Engineer: The target is a lipoyl-binding domain-containing protein from Alicyclobacillaceae.

Target sequence: MDVVLPPLGEHVEACVLTQWLKQVGEVVAMDEPLVEVTTDKVTVEVPAECAGVIRELLVQPGDTVRPGQVICRIDPAGIR

Starting minibinder: MRKEDFMDILRSRIRFYRRRGNRSAAELHQRMLNAVDAKEEEEISKAELREIYRRALREVRAANQ

Predicted complex (target, then binder):
Amino acid sequence: MDVVLPPLGEHVEACVLTQWLKQVGEVVAMDEPLVEVTTDKVTVEVPAECAGVIRELLVQPGDTVRPGQVICRIDPAGIR
Amino acid sequence: MRKEDFMDILRSRIRFYRRRGNRSAAELHQRMLNAVDAKEEEEISKAELREIYRRALREVRAANQ
């Protein structure tokens, strides 16, 4: 499953990825905090949209990211 | 950070997750919005946001079963 960056509020088109709260190979639960991002105004957490094993982190701390950009891949079949 | 800026994010995310059919994430953010809105302070710390998130998540999980 591709996890995309959700909206950051009205008129905010980009943010900086601050830090990952999970690493490749870790299990994540649905809605668990996955990553922290920072705009000019706020720092916020983004939820995992499904439970599973984290397979890829497609962006790194310090990268500029935009709403709708795929940032992470989670494998739901990785858990039982 | 300013409470109002965070609330703007929460409202936009509620619409987004509802449109995607992700009711769990939409409910999570709605519960966070209600909690933030109830606070009188105009600023919110990261620790407060983290606590609000974790409480809302516990509530969503309880409501789903």
């Amino acid at each position: 499953m591709d996890v995309v960056l959700p909206p950051l509020g009205e008129h905010v088109e980009a943010c900086v990825l601050t830090q990952w709260l999970k690493q490749v190979g870790e299990v994540v639960a649905m809605d668990e905090p996955l990553v922290e991002v920072t705009t000019d105004k706020v720092t916020v957490e983004v939820p995992a949209e499904c439970a599973g094993v984290i397979r890829e982190l497609l962006v790194q701390p310090g990268d500029t990211v935009r709403p709708g950009q795929v940032i992470c891949r989670i494998d739901p079949a990785g858990i039982r | 950070m300013r409470k109002e800026d965070f609330m703007d994010i929460l409202r936009s995310r509620i619409r987004f997750y509802r449109r995607r059919g992700n009711r769990s994430a939409a409910e999570l953010h709605q519960r966070m919005l209600n909690a933030v809105d109830a606070k009188e302070e105009e600023e919110i710390s990261k620790a407060e946001l983290r606590e609000i998130y974790r409480r809302a998540l516990r509530e969503v999980r309880a409501a789903n079963q």

Analyst: Every structure and every effect on binding here comes from a model that predicts and scores the interface, with nothing measured.

Engineer: What does mutating the binder's isoleucine 9 to threonine do?

Analyst: The variant is superior by the score and becomes the current lead. In helix 1, Ile9 rests against the target's Leu8 and Val42. Threonine gives up Val42 but stays against Leu8 and hydrogen-bonds to its backbone. A small polar side chain probably suits this loop, where backbone groups are available as partners.

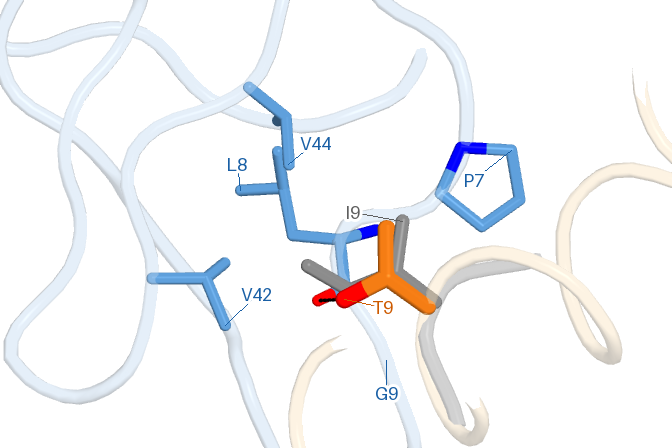
Isoleucine 9 to threonine, with the old side chain gray, the new one orange, and target Leu8, Val42 and their neighbours blue. In every panel, a dashed line is a polar contact in that particular model; the text goes by what most predictions agree on, which may be fewer bonds.

Engineer: And phenylalanine 6 to tryptophan?

Analyst: It scores about level with the current lead, which stays. Phe6 touches target Val44, and the larger ring also reaches Val42 and Thr43. Meanwhile, binder Lys46 loses its salt bridge to target Glu36, which may offset the added packing.

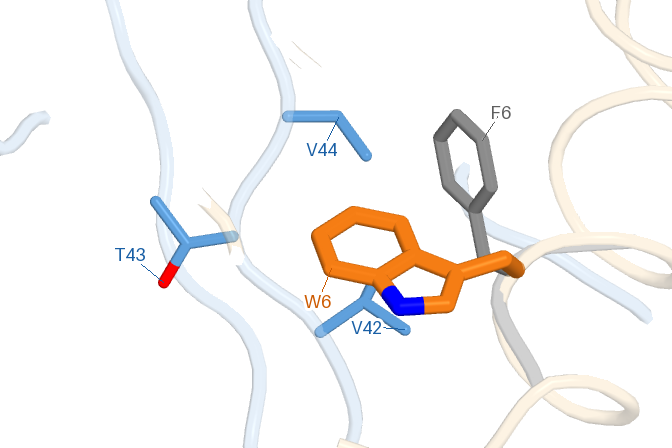
Phenylalanine 6 to tryptophan, beside target Val42, Thr43 and Val44.

Engineer: What about phenylalanine 16 to tyrosine?

Analyst: The score hardly moves, so phenylalanine remains. Either ring lies against the target's Pro6 and Pro7. Aromatic faces pair well with proline, and the hydroxyl appears to add little.

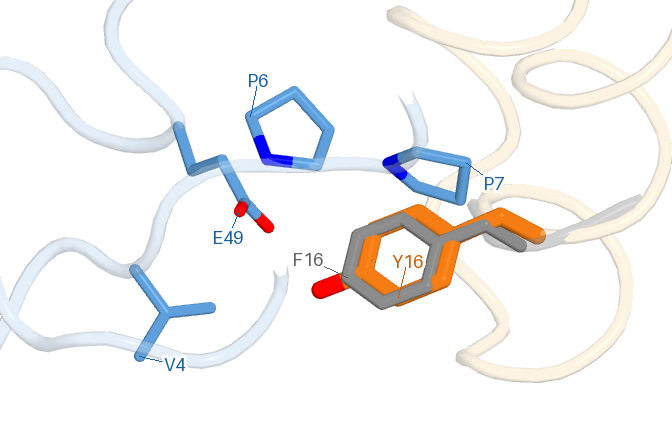
Phenylalanine 16 to tyrosine, near target Val4, Pro6 and Pro7.

Engineer: How does valine 60 to isoleucine fare in helix 3?

Analyst: It is essentially a tie and is not kept. Val60 only grazes target Asp31, and isoleucine finds no steady partner, suggesting a peripheral position.

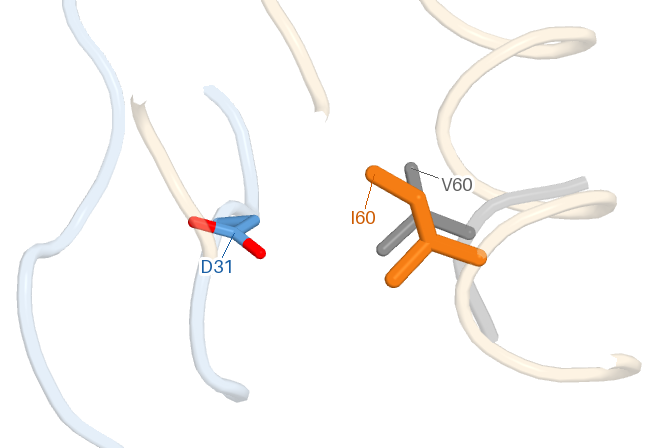
Valine 60 to isoleucine, with target Asp31.

Engineer: Back in helix 1, what happens with arginine 13 to valine?

Analyst: By the score this is superior, and it becomes the current lead. Arg13 touches target Pro6 and hydrogen-bonds to the backbones of Pro7 and Glu45. Valine keeps only the Pro6 contact, but binder Thr9 now reaches target Val42, and binder Ser12 bonds to the Pro7 backbone. Binder Asp8 also loses its loop contacts, including a close approach to the like-charged target Glu10. A compact hydrophobic residue may let the helix settle more comfortably against the loop.

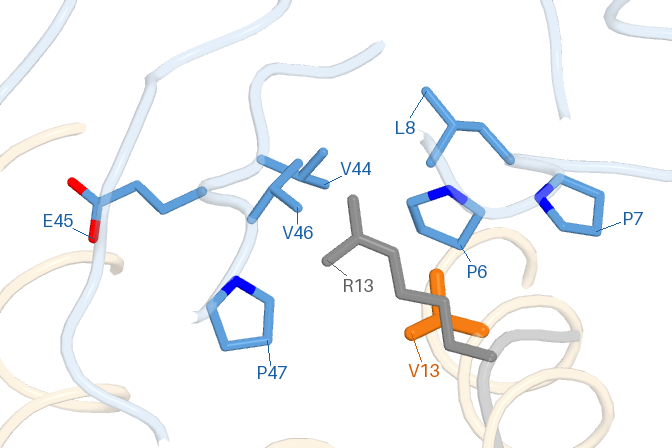
Arginine 13 to valine, among target Pro6, Pro7 and Glu45.

Engineer: In helix 2, does leucine 28 to valine matter?

Analyst: The two are comparable by the score, and leucine stays. Both touch target Asp31, so the shorter side chain apparently does the same job.

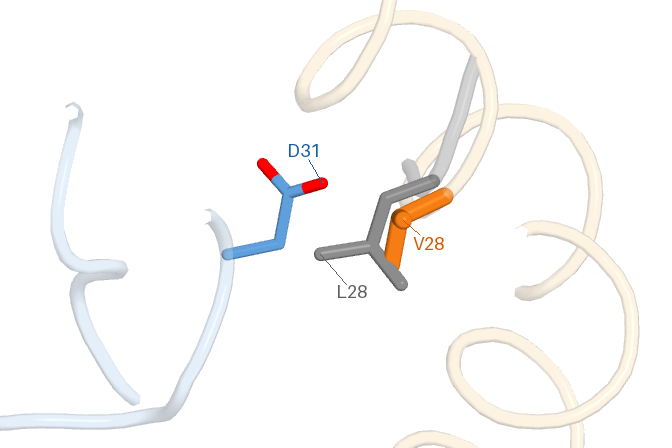
Leucine 28 to valine, next to target Asp31.

Engineer: What of arginine 61 to serine?

Analyst: It is neither superior nor inferior, so the current lead holds. Arg61 hydrogen-bonds to the backbone of target Met30, while serine has no lasting contact. That bond seems dispensable.

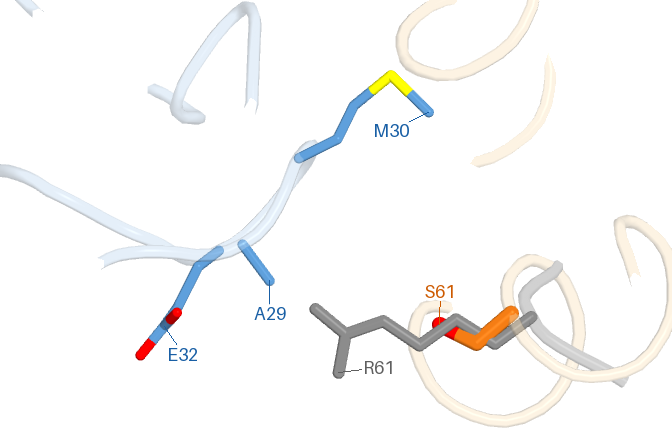
Arginine 61 to serine, near target Ala29, Met30 and Glu32.

Engineer: Suppose phenylalanine 16 to valine comes with tyrosine 53 to aspartate?

Analyst: That variant is far inferior by the score and is dropped. Phe16 covers target Val4, Pro6 and Pro7, whereas valine meets Pro7 and Gly9. Tyr53 lies against target Pro33 and Glu45 and bonds to the Asp31 backbone. Aspartate loses all of this and puts a negative charge beside Glu45. Binder Thr9 also lets go of target Leu8. Lost ring packing and charge repulsion are both plausible causes, but the mutations' shares cannot be separated.

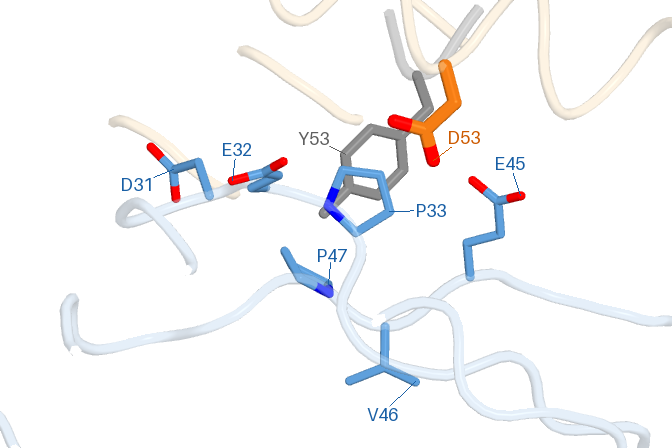
Tyrosine 53 to aspartate, with target Asp31, Pro33 and Glu45.

Engineer: How about phenylalanine 6 to lysine?

Analyst: The score is much the same, and the mutation is left behind. Contact with target Val44 gives way to contact with Val42 and a hydrogen bond to the Thr43 backbone. The position seems to accept quite different chemistries.

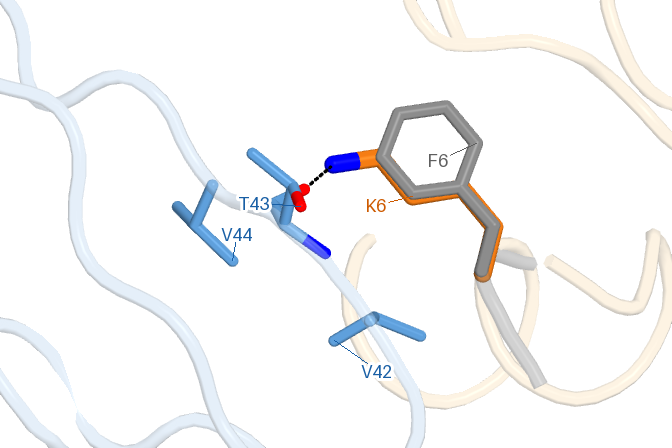
Phenylalanine 6 to lysine, alongside target Val42, Thr43 and Val44.

Engineer: And phenylalanine 6 to leucine together with lysine 46 to phenylalanine?

Analyst: The pair is superior by the score, and both enter the current lead. Leu6 only brushes target Val42 and Val44. At binder position 46, the salt bridge to target Glu36 is replaced by a ring lying across the strand residues Glu36, Thr43, Val44 and Glu45. Nearby, binder Leu49 shifts from target Glu45 to Val44, and binder Arg54 forms a salt bridge with Glu45. Even polar residues offer carbon surfaces to a ring, so broader packing may explain the gain, though neither mutation appears alone.

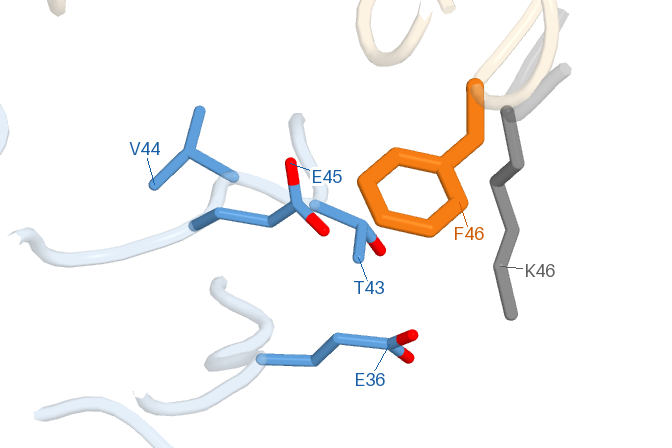
Lysine 46 to phenylalanine, against target Glu36, Thr43, Val44 and Glu45.

Engineer: What comes of leucine 28 to histidine?

Analyst: It roughly matches the current lead and is not adopted. Histidine barely reaches target Asp31, so leucine's closer contact there probably contributes little.

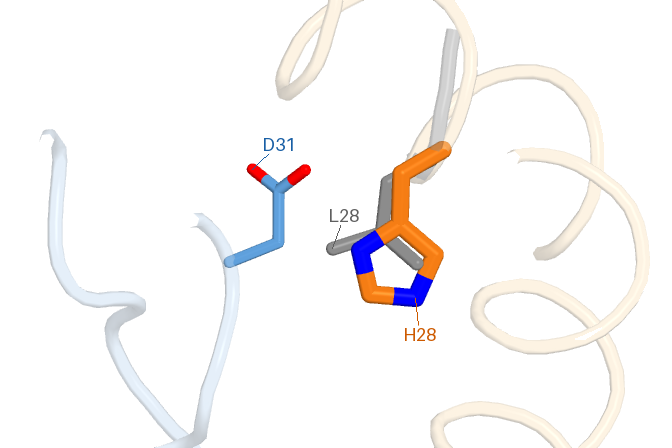
Leucine 28 to histidine, beside target Asp31.

Engineer: And arginine 61 to valine?

Analyst: There is no real change in the score, so arginine stays. Like serine, valine loses the bond to the target's Met30 backbone, again at no evident cost.

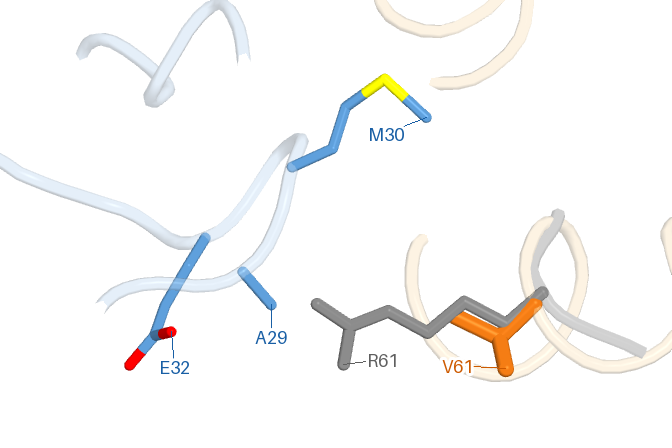
Arginine 61 to valine, with target Ala29, Met30 and Glu32.

Engineer: How does serine 24 to asparagine do with tyrosine 53 to leucine?

Analyst: It comes out inferior by the score, and neither mutation is kept. Binder position 24 trades a hydrogen bond to target Asp31 for contact with Met30. Leu53 still touches target Pro33 but loses Glu45 and the bond to the Asp31 backbone. A looser fit over this patch is a likely explanation, and either mutation could be responsible.

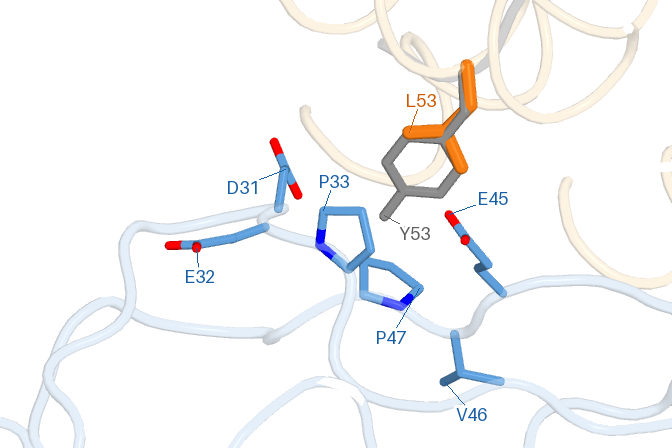
Tyrosine 53 to leucine, near target Asp31, Pro33 and Glu45.

Engineer: What about glutamate 51 to arginine with tyrosine 53 to phenylalanine?

Analyst: The score puts it on a par with the current lead, which stands. Neither residue at binder position 51 steadily touches the target. Phe53 loses the bond to target Asp31 but remains against Pro33 and Glu45. This suggests that the ring matters more than the hydroxyl, although each change at 53 comes with a second mutation.

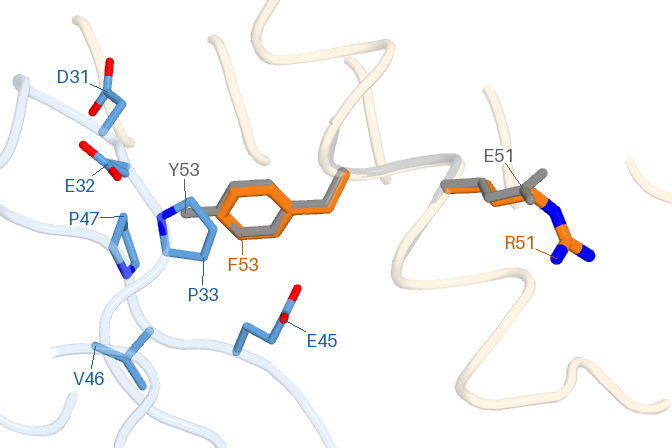
Tyrosine 53 to phenylalanine and glutamate 51 to arginine, with target Asp31, Pro33 and Glu45.

Engineer: Does aspartate 5 to glutamate make a difference?

Analyst: Hardly any by the score, so aspartate remains. Both acidic side chains sit against target Lys41. A salt bridge appears between binder Arg50 and target Glu45, without a clear benefit.

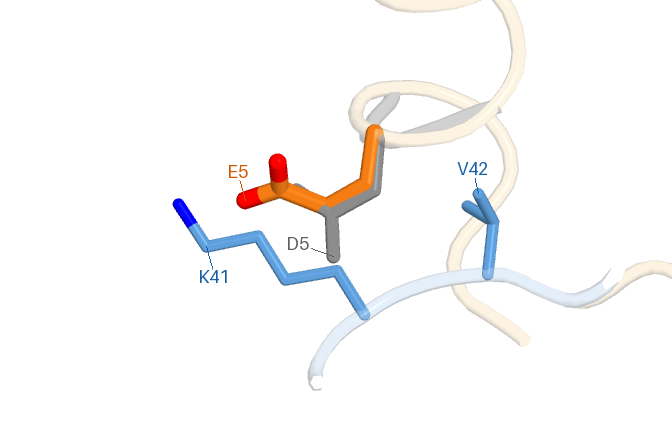
Aspartate 5 to glutamate, next to target Lys41 and Val42.

Engineer: What does arginine 20 to histidine do?

Analyst: It scores about the same and is not carried forward. Arg20 touches target Val4 and forms a salt bridge with Glu49, whereas histidine makes no steady contact. Competition from water may limit what that bridge contributes.

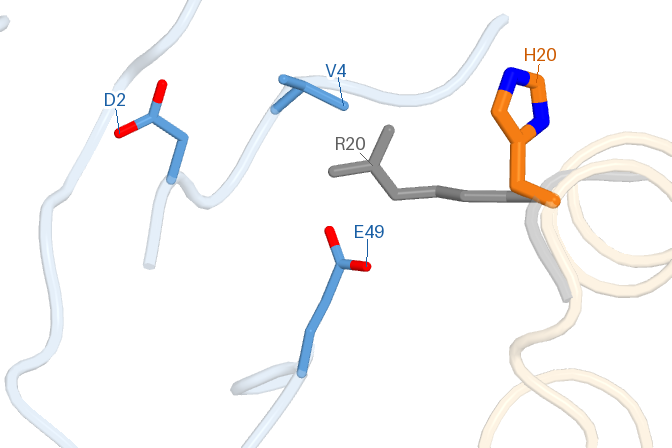
Arginine 20 to histidine, near target Asp2, Val4 and Glu49.

Engineer: And serine 12 to alanine?

Analyst: The result is about even, and serine stays. Ser12 hydrogen-bonds to the backbones of target Pro7 and Gly9, while alanine only skims that loop. The contacts do not explain why losing those bonds costs so little.

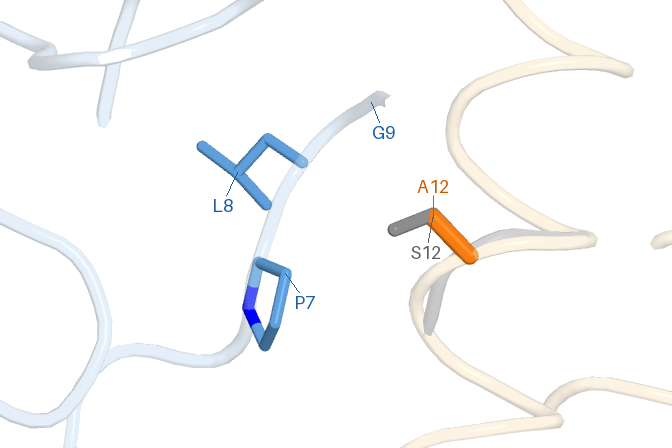
Serine 12 to alanine, beside target Pro7, Leu8 and Gly9.

Engineer: Which design is best overall?

Analyst: The one carrying phenylalanine 6 to leucine, isoleucine 9 to threonine, arginine 13 to valine and lysine 46 to phenylalanine. It is far superior to the start by the score, and its interface is predicted with confidence.

Final sequence: MRKEDLMDTLRSVIRFYRRRGNRSAAELHQRMLNAVDAKEEEEISFAELREIYRRALREVRAANQ

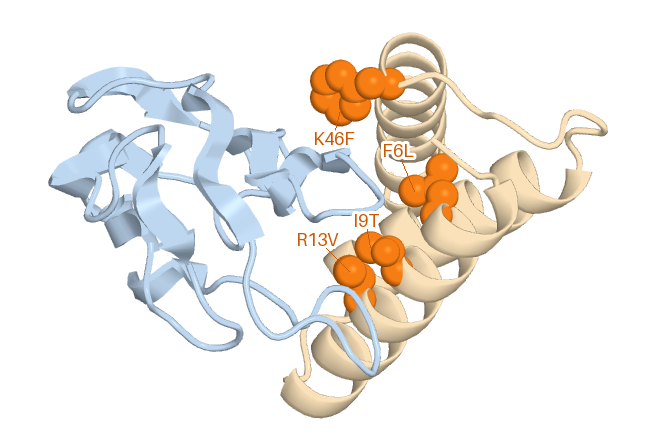
The final complex, with the target pale blue, the binder pale orange and the side chains that differ from the start as orange spheres.

Engineer: What does this target want from a binder?

Analyst: Along the target's loop from Pro6 to Gly9, the predictions favor a small hydrogen-bonding residue at binder position 9, a compact hydrophobic one at 13 and an aromatic ring at 16. In helix 3, they favor phenylalanine at 46 across the target's strands, seen together with leucine at 6, and a ring at 53 over target Pro33 and Glu45. Binder positions 5, 12, 20, 28, 60 and 61 tolerate the substitutions tried. The predictions argue against a long arginine at 13 and, on the evidence of paired mutations, against losing the rings at 16 and 53 or placing an acid beside target Glu45.